The binder covers a patch of a 2Fe-2S ferredoxin from Candidatus Kryptonia, a surface made mostly of loops and edged by helical segments and a strand.

Target sequence: MPVIDFAPLGVKIECEEGKTIFEVAKSNSIPIAESCNGDKICGHCRVQIIEGAENLSEPDFDEMKLMKEKNFSQDERLACAVKVYGDVRIKTSYW

Starting minibinder, 82 residues: SNYSLKEVREMIRERMEEIAQHMSKEIAEMYFEELEELSEEDLREIYEEALKEVNPENYEEFMKALVLNIMKIVLRKMAARN

Folding the sequences together gives this model.
């Protein structure tokens, strides 16, 4: 099973393949930024991929557009859109 | 350069209020509740760990370290409940 390592928090969570980083974080009460008006994809759920980017889903058109609009770095993804298929280590600007 | 534990709790609260503007309300409220329940021993641990990680002269990074350490304590407590 994939393991998401929330590195600064010292927490590793096993998840099923195909889960988004956001839903795994939220179901485990990990503080993560979310969209302002419910479940829409926005620029607030930004995470930085420290390791394991190759184990993540490729961005779809909507994710790529939003990342460009919000000036994401090359190592950043939208937690609410990116799906996990292998081990990954992540951080945010606030943990 | 030295902060009282009372000042540390207030610094953490103020930073958490800023972060909560961009976060799930139910999760943010959970962390605020745990902050108010922290003992002085927990607050001292949070403060001392942050001092090991970040120079207090770098205020923004120090504030981030304080909040990070409270989040670690909260997550540890939640894991023990489950």
């Amino acid at each position: 099973m994939p393991v998401i390592d929330f590195a600064p928090l010292g927490v590793k969570i096993e998840c099923e393949e195909g889960k988004t980083i956001f839903e795994v974080a939220k179901s485990n009460s990990i503080p993560i930024a979310e969209s302002c008006n419910g479940d829409k994809i926005c620029g607030h759920c930004r995470v930085q991929i420290i390791e394991g980017a190759e184990n993540l889903s490729e961005p779809d058109f909507d994710e790529m557009k939003l990342m460009k609009e919000k000036n994401f770095s090359q190592d950043e993804r939208l937690a609410c859109a990116v799906k996990v298929y292998g081990d990954v280590r992540i951080k945010t600007s606030y943990w | 350069s030295n902060y009282s534990l009372k000042e540390v709790r207030e610094m953490i609260r103020e930073r958490m209020e800023e972060i909560a503007q961009h976060m799930s309300k139910e999760i943010a409220e959970m962390y605020f509740e745990e902050l108010e329940e922290l003992s002085e021993e927990d607050l001292r641990e949070i403060y001392e760990e942050a001092l090991k990680e970040v120079n207090p002269e770098n205020y923004e990074e120090f504030m981030k370290a304080l909040v990070l350490n409270i989040m670690k304590i909260v997550l540890r407590k939640m894991a023990a409940r489950n």

All structures here are computer models, and every effect on binding is predicted by scoring their interfaces, with nothing measured. Each candidate is compared with the parent sequence, the best design so far, and replaces it only if superior. Substitutions always belong to the binder, which starts without a reliably modelled position on the target.

How does a candidate with Glu26Ser in helix 2 and Lys64Ile and Leu75Phe in helix 4 fare?

Result: It is inferior by the score. Neither it nor the parent sequence docks reliably, so contacts cannot explain the difference.

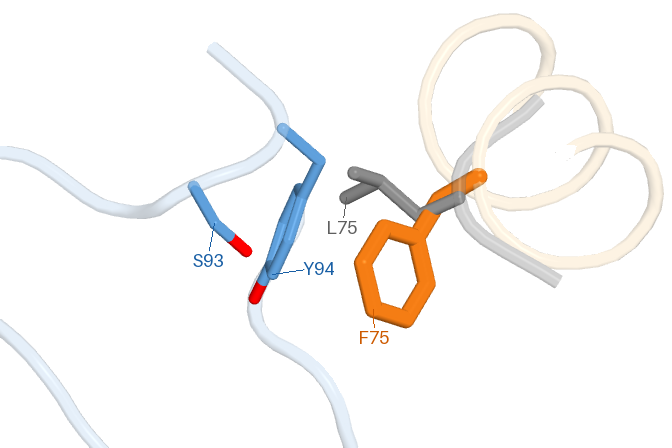
Leu75Phe near target Ser93 and Tyr94, with the old binder laid onto the new pose, the old side chain gray, the new one orange and target residues blue. Dashes in these pictures mark polar contacts in a single prediction; a bond that most other predictions lack is treated as absent in the text.

What do Lys25Asn and Met30Leu, both in helix 2, do?

Result: The calculation is essentially indifferent. A charge is removed and a flexible side chain becomes branched, but the binder's placement remains uncertain.

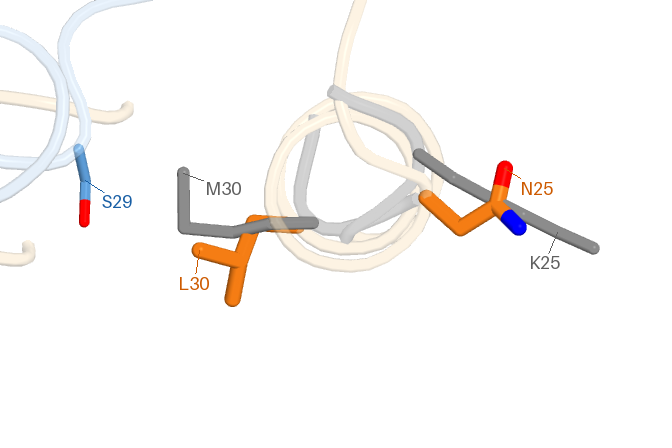
Met30Leu and Lys25Asn, with target Ser29.

What happens with Met23Leu, in the loop after helix 1, and Ile27Val in helix 2?

Result: The pair is expected to hurt. Both sites stay hydrophobic, and without a dependable pose the cause is unclear.

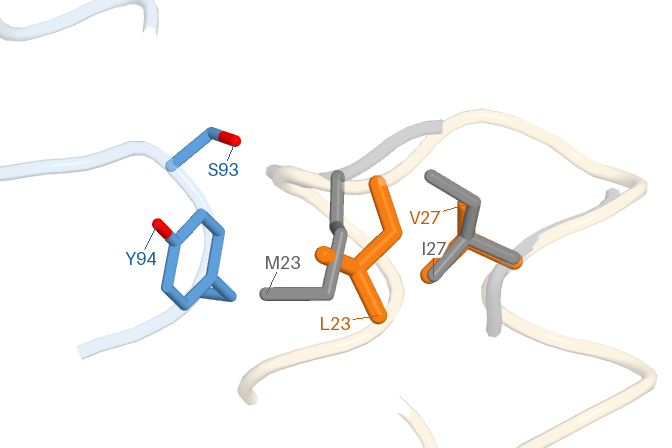
Met23Leu and Ile27Val near target Ser93 and Tyr94, with the old binder laid onto the new pose.

How do Ile19Val in helix 1 and Met78Arg in helix 4 compare?

Result: They score about level with the parent sequence, which stays. A pose does emerge, with Val19 grazing target Tyr94 and Arg78 hydrogen bonding to target Ser29, but these contacts bring no clear advantage.

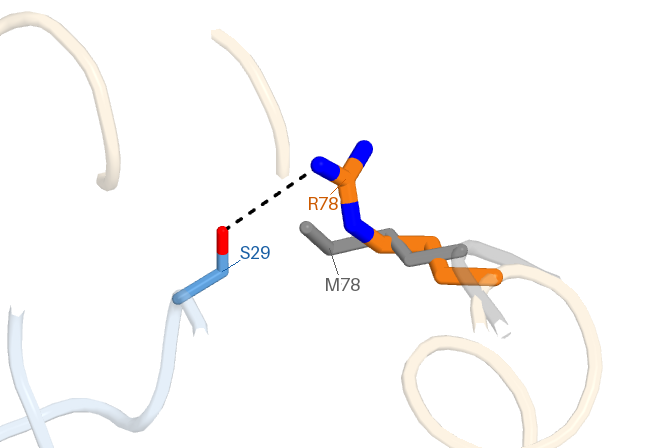
Met78Arg beside target Ser29.

What is the effect of Met23Phe in the loop and Met71Trp in helix 4?

Result: Little change is predicted. Aromatic rings offer more surface for packing than methionine, yet the model still cannot place the binder with confidence.

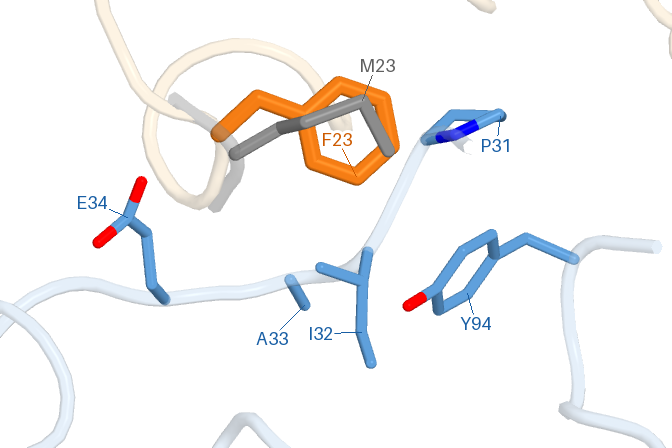
Met23Phe with target Pro31, Ile32, Ala33, Glu34 and Tyr94.

How does Met23Leu fare alongside Lys72Arg in helix 4?

Result: This candidate is favored by the calculation and becomes the parent sequence. The binder now has a defined position. Leu23 rests against target Pro31 and Ile32, a nonpolar match, while Arg72 lies along target Leu9 and hydrogen bonds to the backbone of target Pro8. Arginine's long stem and hydrogen-donating tip suit that double role. Met23Leu was disfavored with Ile27Val, so its partner evidently matters.

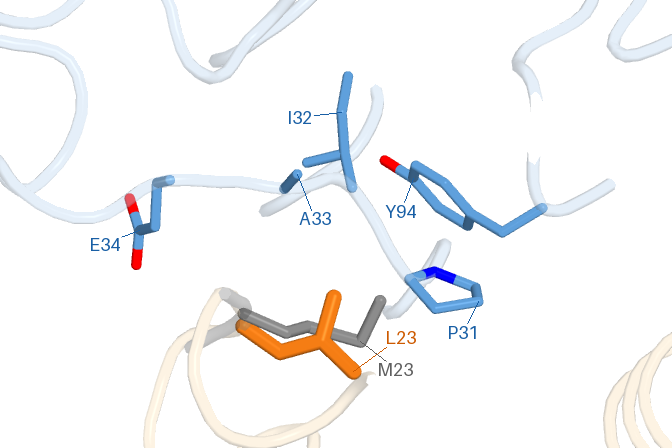
Met23Leu with target Pro31, Ile32, Ala33, Glu34 and Tyr94.

What follows from Lys64Arg and Met71Leu, both in helix 4?

Result: The calculation disfavors them. In the parent sequence, Lys64 only brushes target Ser93, while Met71 nestles among target Leu9, Pro31 and Trp95. Now the pose becomes unreliable. Methionine's flexibility may suit that hydrophobic cluster, but either substitution could be responsible.

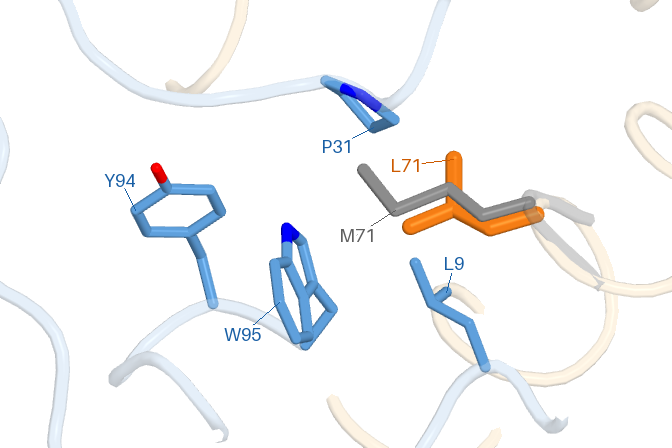
Met71Leu with target Leu9, Pro31, Tyr94 and Trp95.

What about His22Phe in helix 1 with Leu68Arg in helix 4?

Result: The pair is far superior by the score and is carried forward. His22 offered just a backbone-to-backbone hydrogen bond with target Glu34. Phe22 keeps it and adds packing against target Ala33, His44 and Tyr94, plausibly because a nonpolar ring fits this partly aromatic site. Arg68 retains leucine's contact with target Pro8 but loses Trp95. Meanwhile, binder Lys64 settles against target Tyr94 and Trp95 and hydrogen bonds to the Ser93 backbone. The substitutions arrive together, so neither earns sole credit.

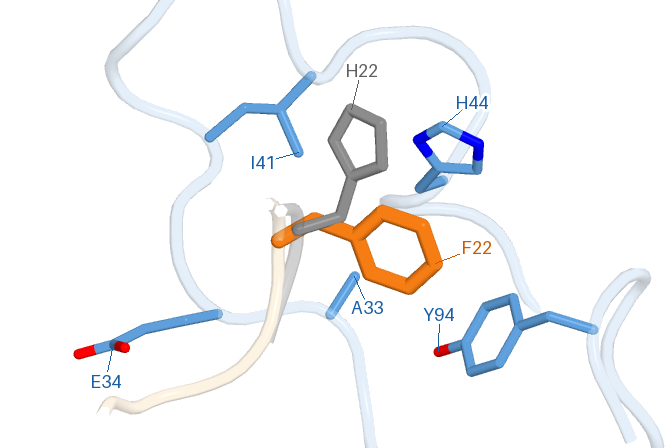
His22Phe with target Ala33, Glu34, Ile41, His44 and Tyr94.

How does the combination of Phe22Tyr, Met71Leu and Met78Tyr perform?

Result: It is expected to hurt greatly. Tyr22 keeps the backbone bond and the packing on target Ala33 and His44 but loses Tyr94, and binder Lys64 leaves target Trp95. Leu71 and Tyr78 touch the same target residues as the methionines did. The added hydroxyl at 22 may fit poorly, though it is not tested alone.

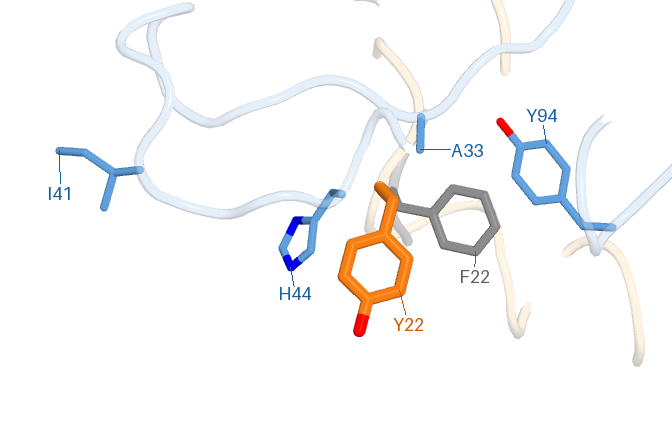
Phe22Tyr with target Ala33, Ile41, His44 and Tyr94.

What do Phe22Leu and Met30Gln bring?

Result: This candidate is strongly disfavored. The smaller Leu22 no longer reaches target Tyr94. Gln30 trades packing on target Ser29 for a hydrogen bond to it. Along helix 4, Lys64, Leu75 and Met78 lose target Trp95, Val11 and Ser29 respectively, suggesting that one new bond cannot repay a broad loosening.

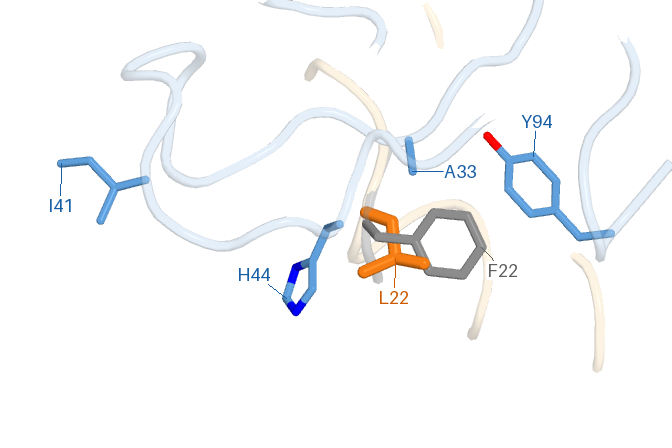
Phe22Leu with target Ala33, Ile41, His44 and Tyr94.

How do Ile27Met and Met30Tyr in helix 2 affect the design?

Result: The score rates them far inferior. Met27 extends beyond isoleucine's contact with target Lys26 to reach Ile30 and Pro31, but Tyr30 loses target Ser29. Elsewhere, binder Phe22, Lys64 and Leu75 part from target Tyr94, Trp95 and Ile30 respectively. Longer or bulkier side chains here may unseat the rest of the interface.

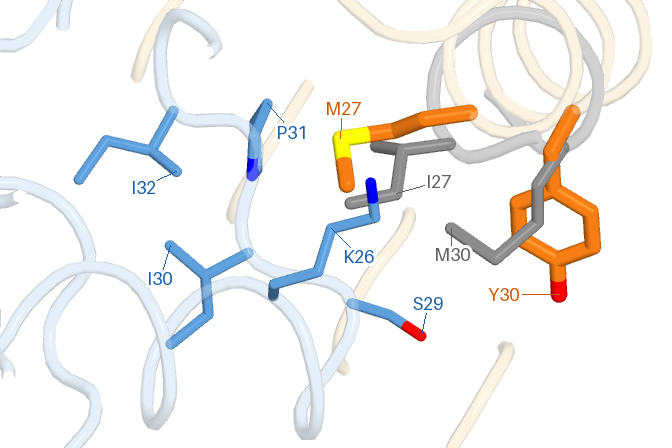
Ile27Met and Met30Tyr with target Lys26, Ser29, Ile30, Pro31 and Ile32.

What happens when Phe22Leu is paired with Leu75Met?

Result: A large drop in predicted binding follows. Leu22 again misses target Tyr94, and binder Lys64 again loses target Trp95. Met75 holds target Leu9 and Val11 but gives up Ile30. The same losses with a different partner point toward position 22, without clearing Met75.

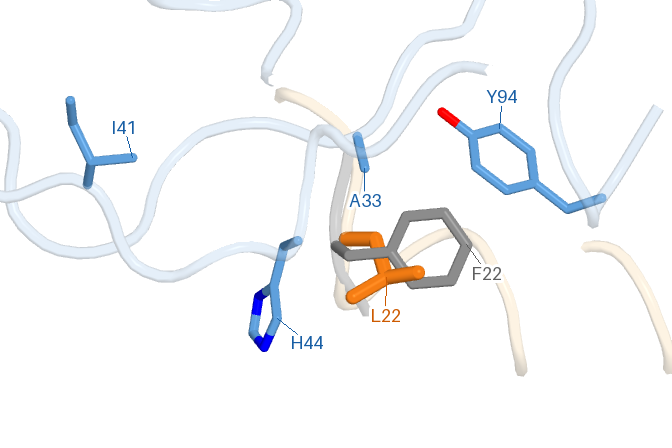
Phe22Leu beside target Ala33, Ile41, His44 and Tyr94.

How does a candidate carrying Phe22His, Leu23Met and Arg68Lys compare?

Result: The calculation disfavors it heavily. His22 keeps the backbone bond and both packs against and hydrogen bonds to target His44, but loses Ala33 and Tyr94. Met23 keeps target Pro31 and loses Ile32. Lys68 adds target Trp95 to its Pro8 contact as binder Lys64 loses that tryptophan. The polar gain seems a poor exchange for nonpolar packing.

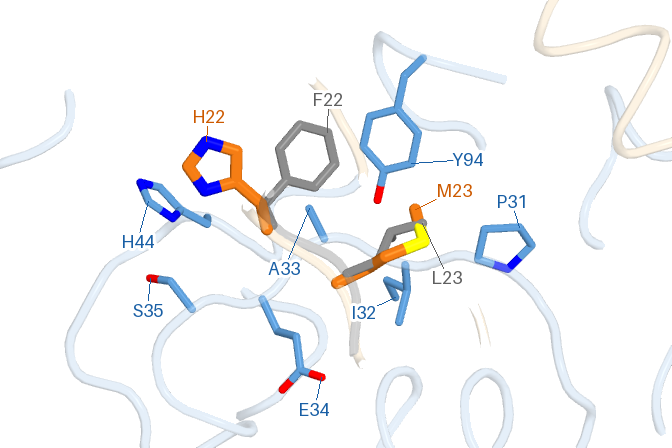
Phe22His and Leu23Met with target Pro31, Ile32, Ala33, Glu34, His44 and Tyr94.

What comes of Met30Leu and Phe32Leu in helix 2 with Met63Lys in helix 4?

Result: The trio is expected to help, and it becomes the parent sequence. Leu30 only skims target Ser29, where methionine packed, and positions 32 and 63 have no persistent target contact before or after. The contacts do not explain the gain, which might arise within the binder's own fold.

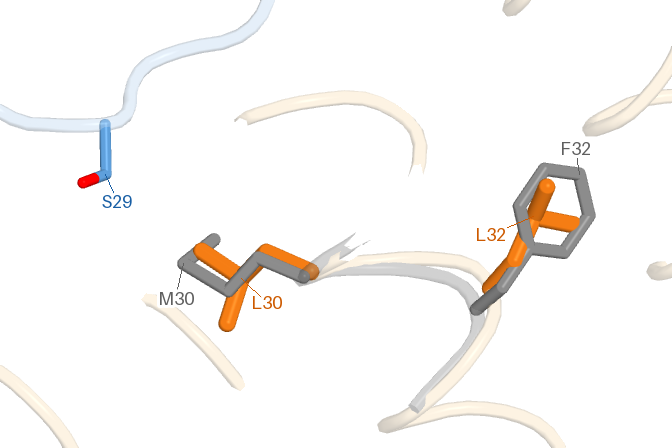
Met30Leu and Phe32Leu, with target Ser29.

How do Leu23Tyr and Leu30Val fare?

Result: They are far inferior by the score. Tyr23 leaves target Pro31 and Ile32 for Tyr94, Val30 loses the faint touch on target Ser29, and the binder shifts. Its Ser24, Ile27 and Leu75 pick up target Ala33, Ile32 and Pro31 respectively, but Phe22 loses target Ala33, His44 and the Glu34 backbone bond. The ring may be a poor fit for leucine's seat.

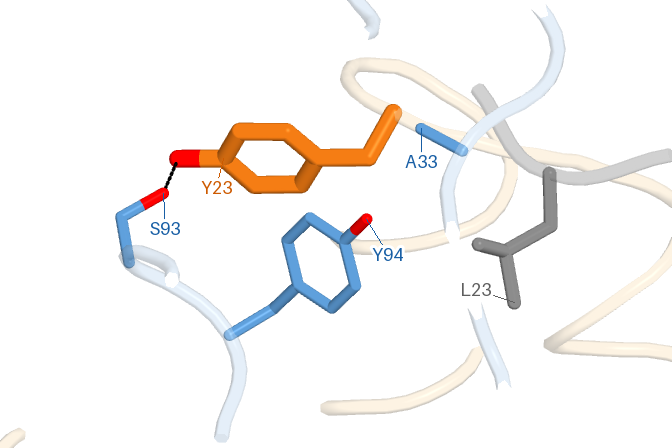
Leu23Tyr with target Ala33, Ser93 and Tyr94, the old binder laid onto the new pose.

What is predicted for Leu23His with Glu26Leu?

Result: These are expected to hurt badly. His23 also moves to target Tyr94, and the binder shifts with the same losses at Phe22. Leu26 packs on target Glu34, where the glutamate had no lasting contact. Binder Arg15 bonds to the backbone of target Ser93, and binder Ser24 and Ile27 gain packing, but apparently none of this compensates.

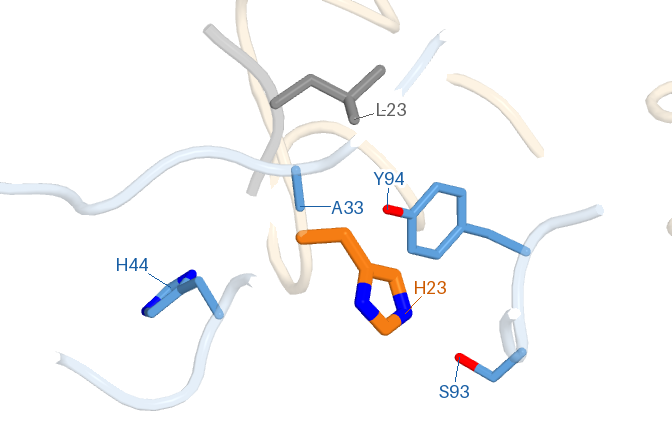
Leu23His with target Ala33, His44, Ser93 and Tyr94, the old binder laid onto the new pose.

What do Leu23Trp and Ile27Val do together?

Result: The pair is strongly disfavored by the calculation. Trp23 stays on target Pro31 and Ile32, but neighboring Phe22 loses target Tyr94. Val27, a carbon smaller than isoleucine, keeps target Pro31 and loses Lys26 and Ser29. Excess bulk at 23, too little at 27, or both could be the cause.

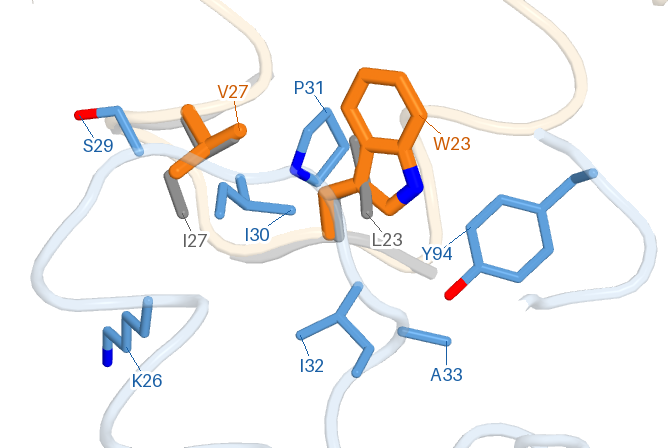
Leu23Trp and Ile27Val with target Lys26, Ser29, Ile30, Pro31, Ile32, Ala33 and Tyr94.

How do Val67Ala and Ile70Met in helix 4 perform?

Result: This candidate is superior by the score and is kept. Neither position touches the target consistently before or after, so contacts offer no explanation. Alanine and methionine suit helices better than beta-branched valine and isoleucine, which might steady helix 4.

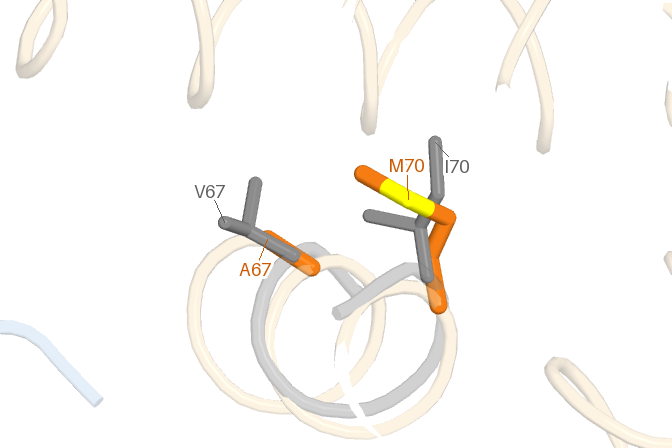
Val67Ala and Ile70Met, with no target residue close enough to draw.

That candidate is the best overall, far superior to the start by the score and with a confidently predicted interface. It carries His22Phe, Met23Leu, Met30Leu, Phe32Leu, Met63Lys, Val67Ala, Leu68Arg, Ile70Met and Lys72Arg.

Final sequence: SNYSLKEVREMIRERMEEIAQFLSKEIAELYLEELEELSEEDLREIYEEALKEVNPENYEEFKKALARNMMRIVLRKMAARN

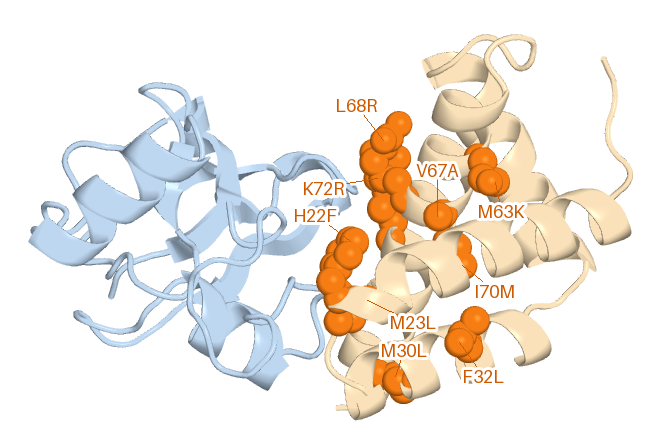
The final complex, with the target pale blue, the binder pale orange and side chains that differ from the start as orange spheres.

On this target, the predictions favor close hydrophobic packing supported by hydrogen bonds to the target's backbone. Binder position 22 does best with phenylalanine, spanning target Ala33, His44 and Tyr94 while its backbone bonds to Glu34. Position 23 suits a compact leucine on target Pro31 and Ile32, and position 27 an isoleucine across target Lys26, Ser29 and Pro31. Nearby, binder Ser24 meets target Glu34, and binder Tyr31 packs on target Pro31 and bonds to the Ser29 backbone.

Along helix 4, the favored design places nonpolar Met71 against target Leu9, Pro31 and Trp95, Leu75 against Leu9 and Ile30, and Met78 against Ser29. Long basic side chains complete this face: Lys64 covers target Tyr94 and Trp95 and bonds to the Ser93 backbone, Arg68 lies on target Pro8 and Trp95, and Arg72 packs on target Leu9 and bonds to the Pro8 backbone.

The calculations argue against tyrosine, leucine or histidine at 22, rings at 23, valine at 27, and any change that pulls Phe22 off target Tyr94 or Lys64 off target Trp95. Since every substitution was tested in combination, these preferences remain inferences.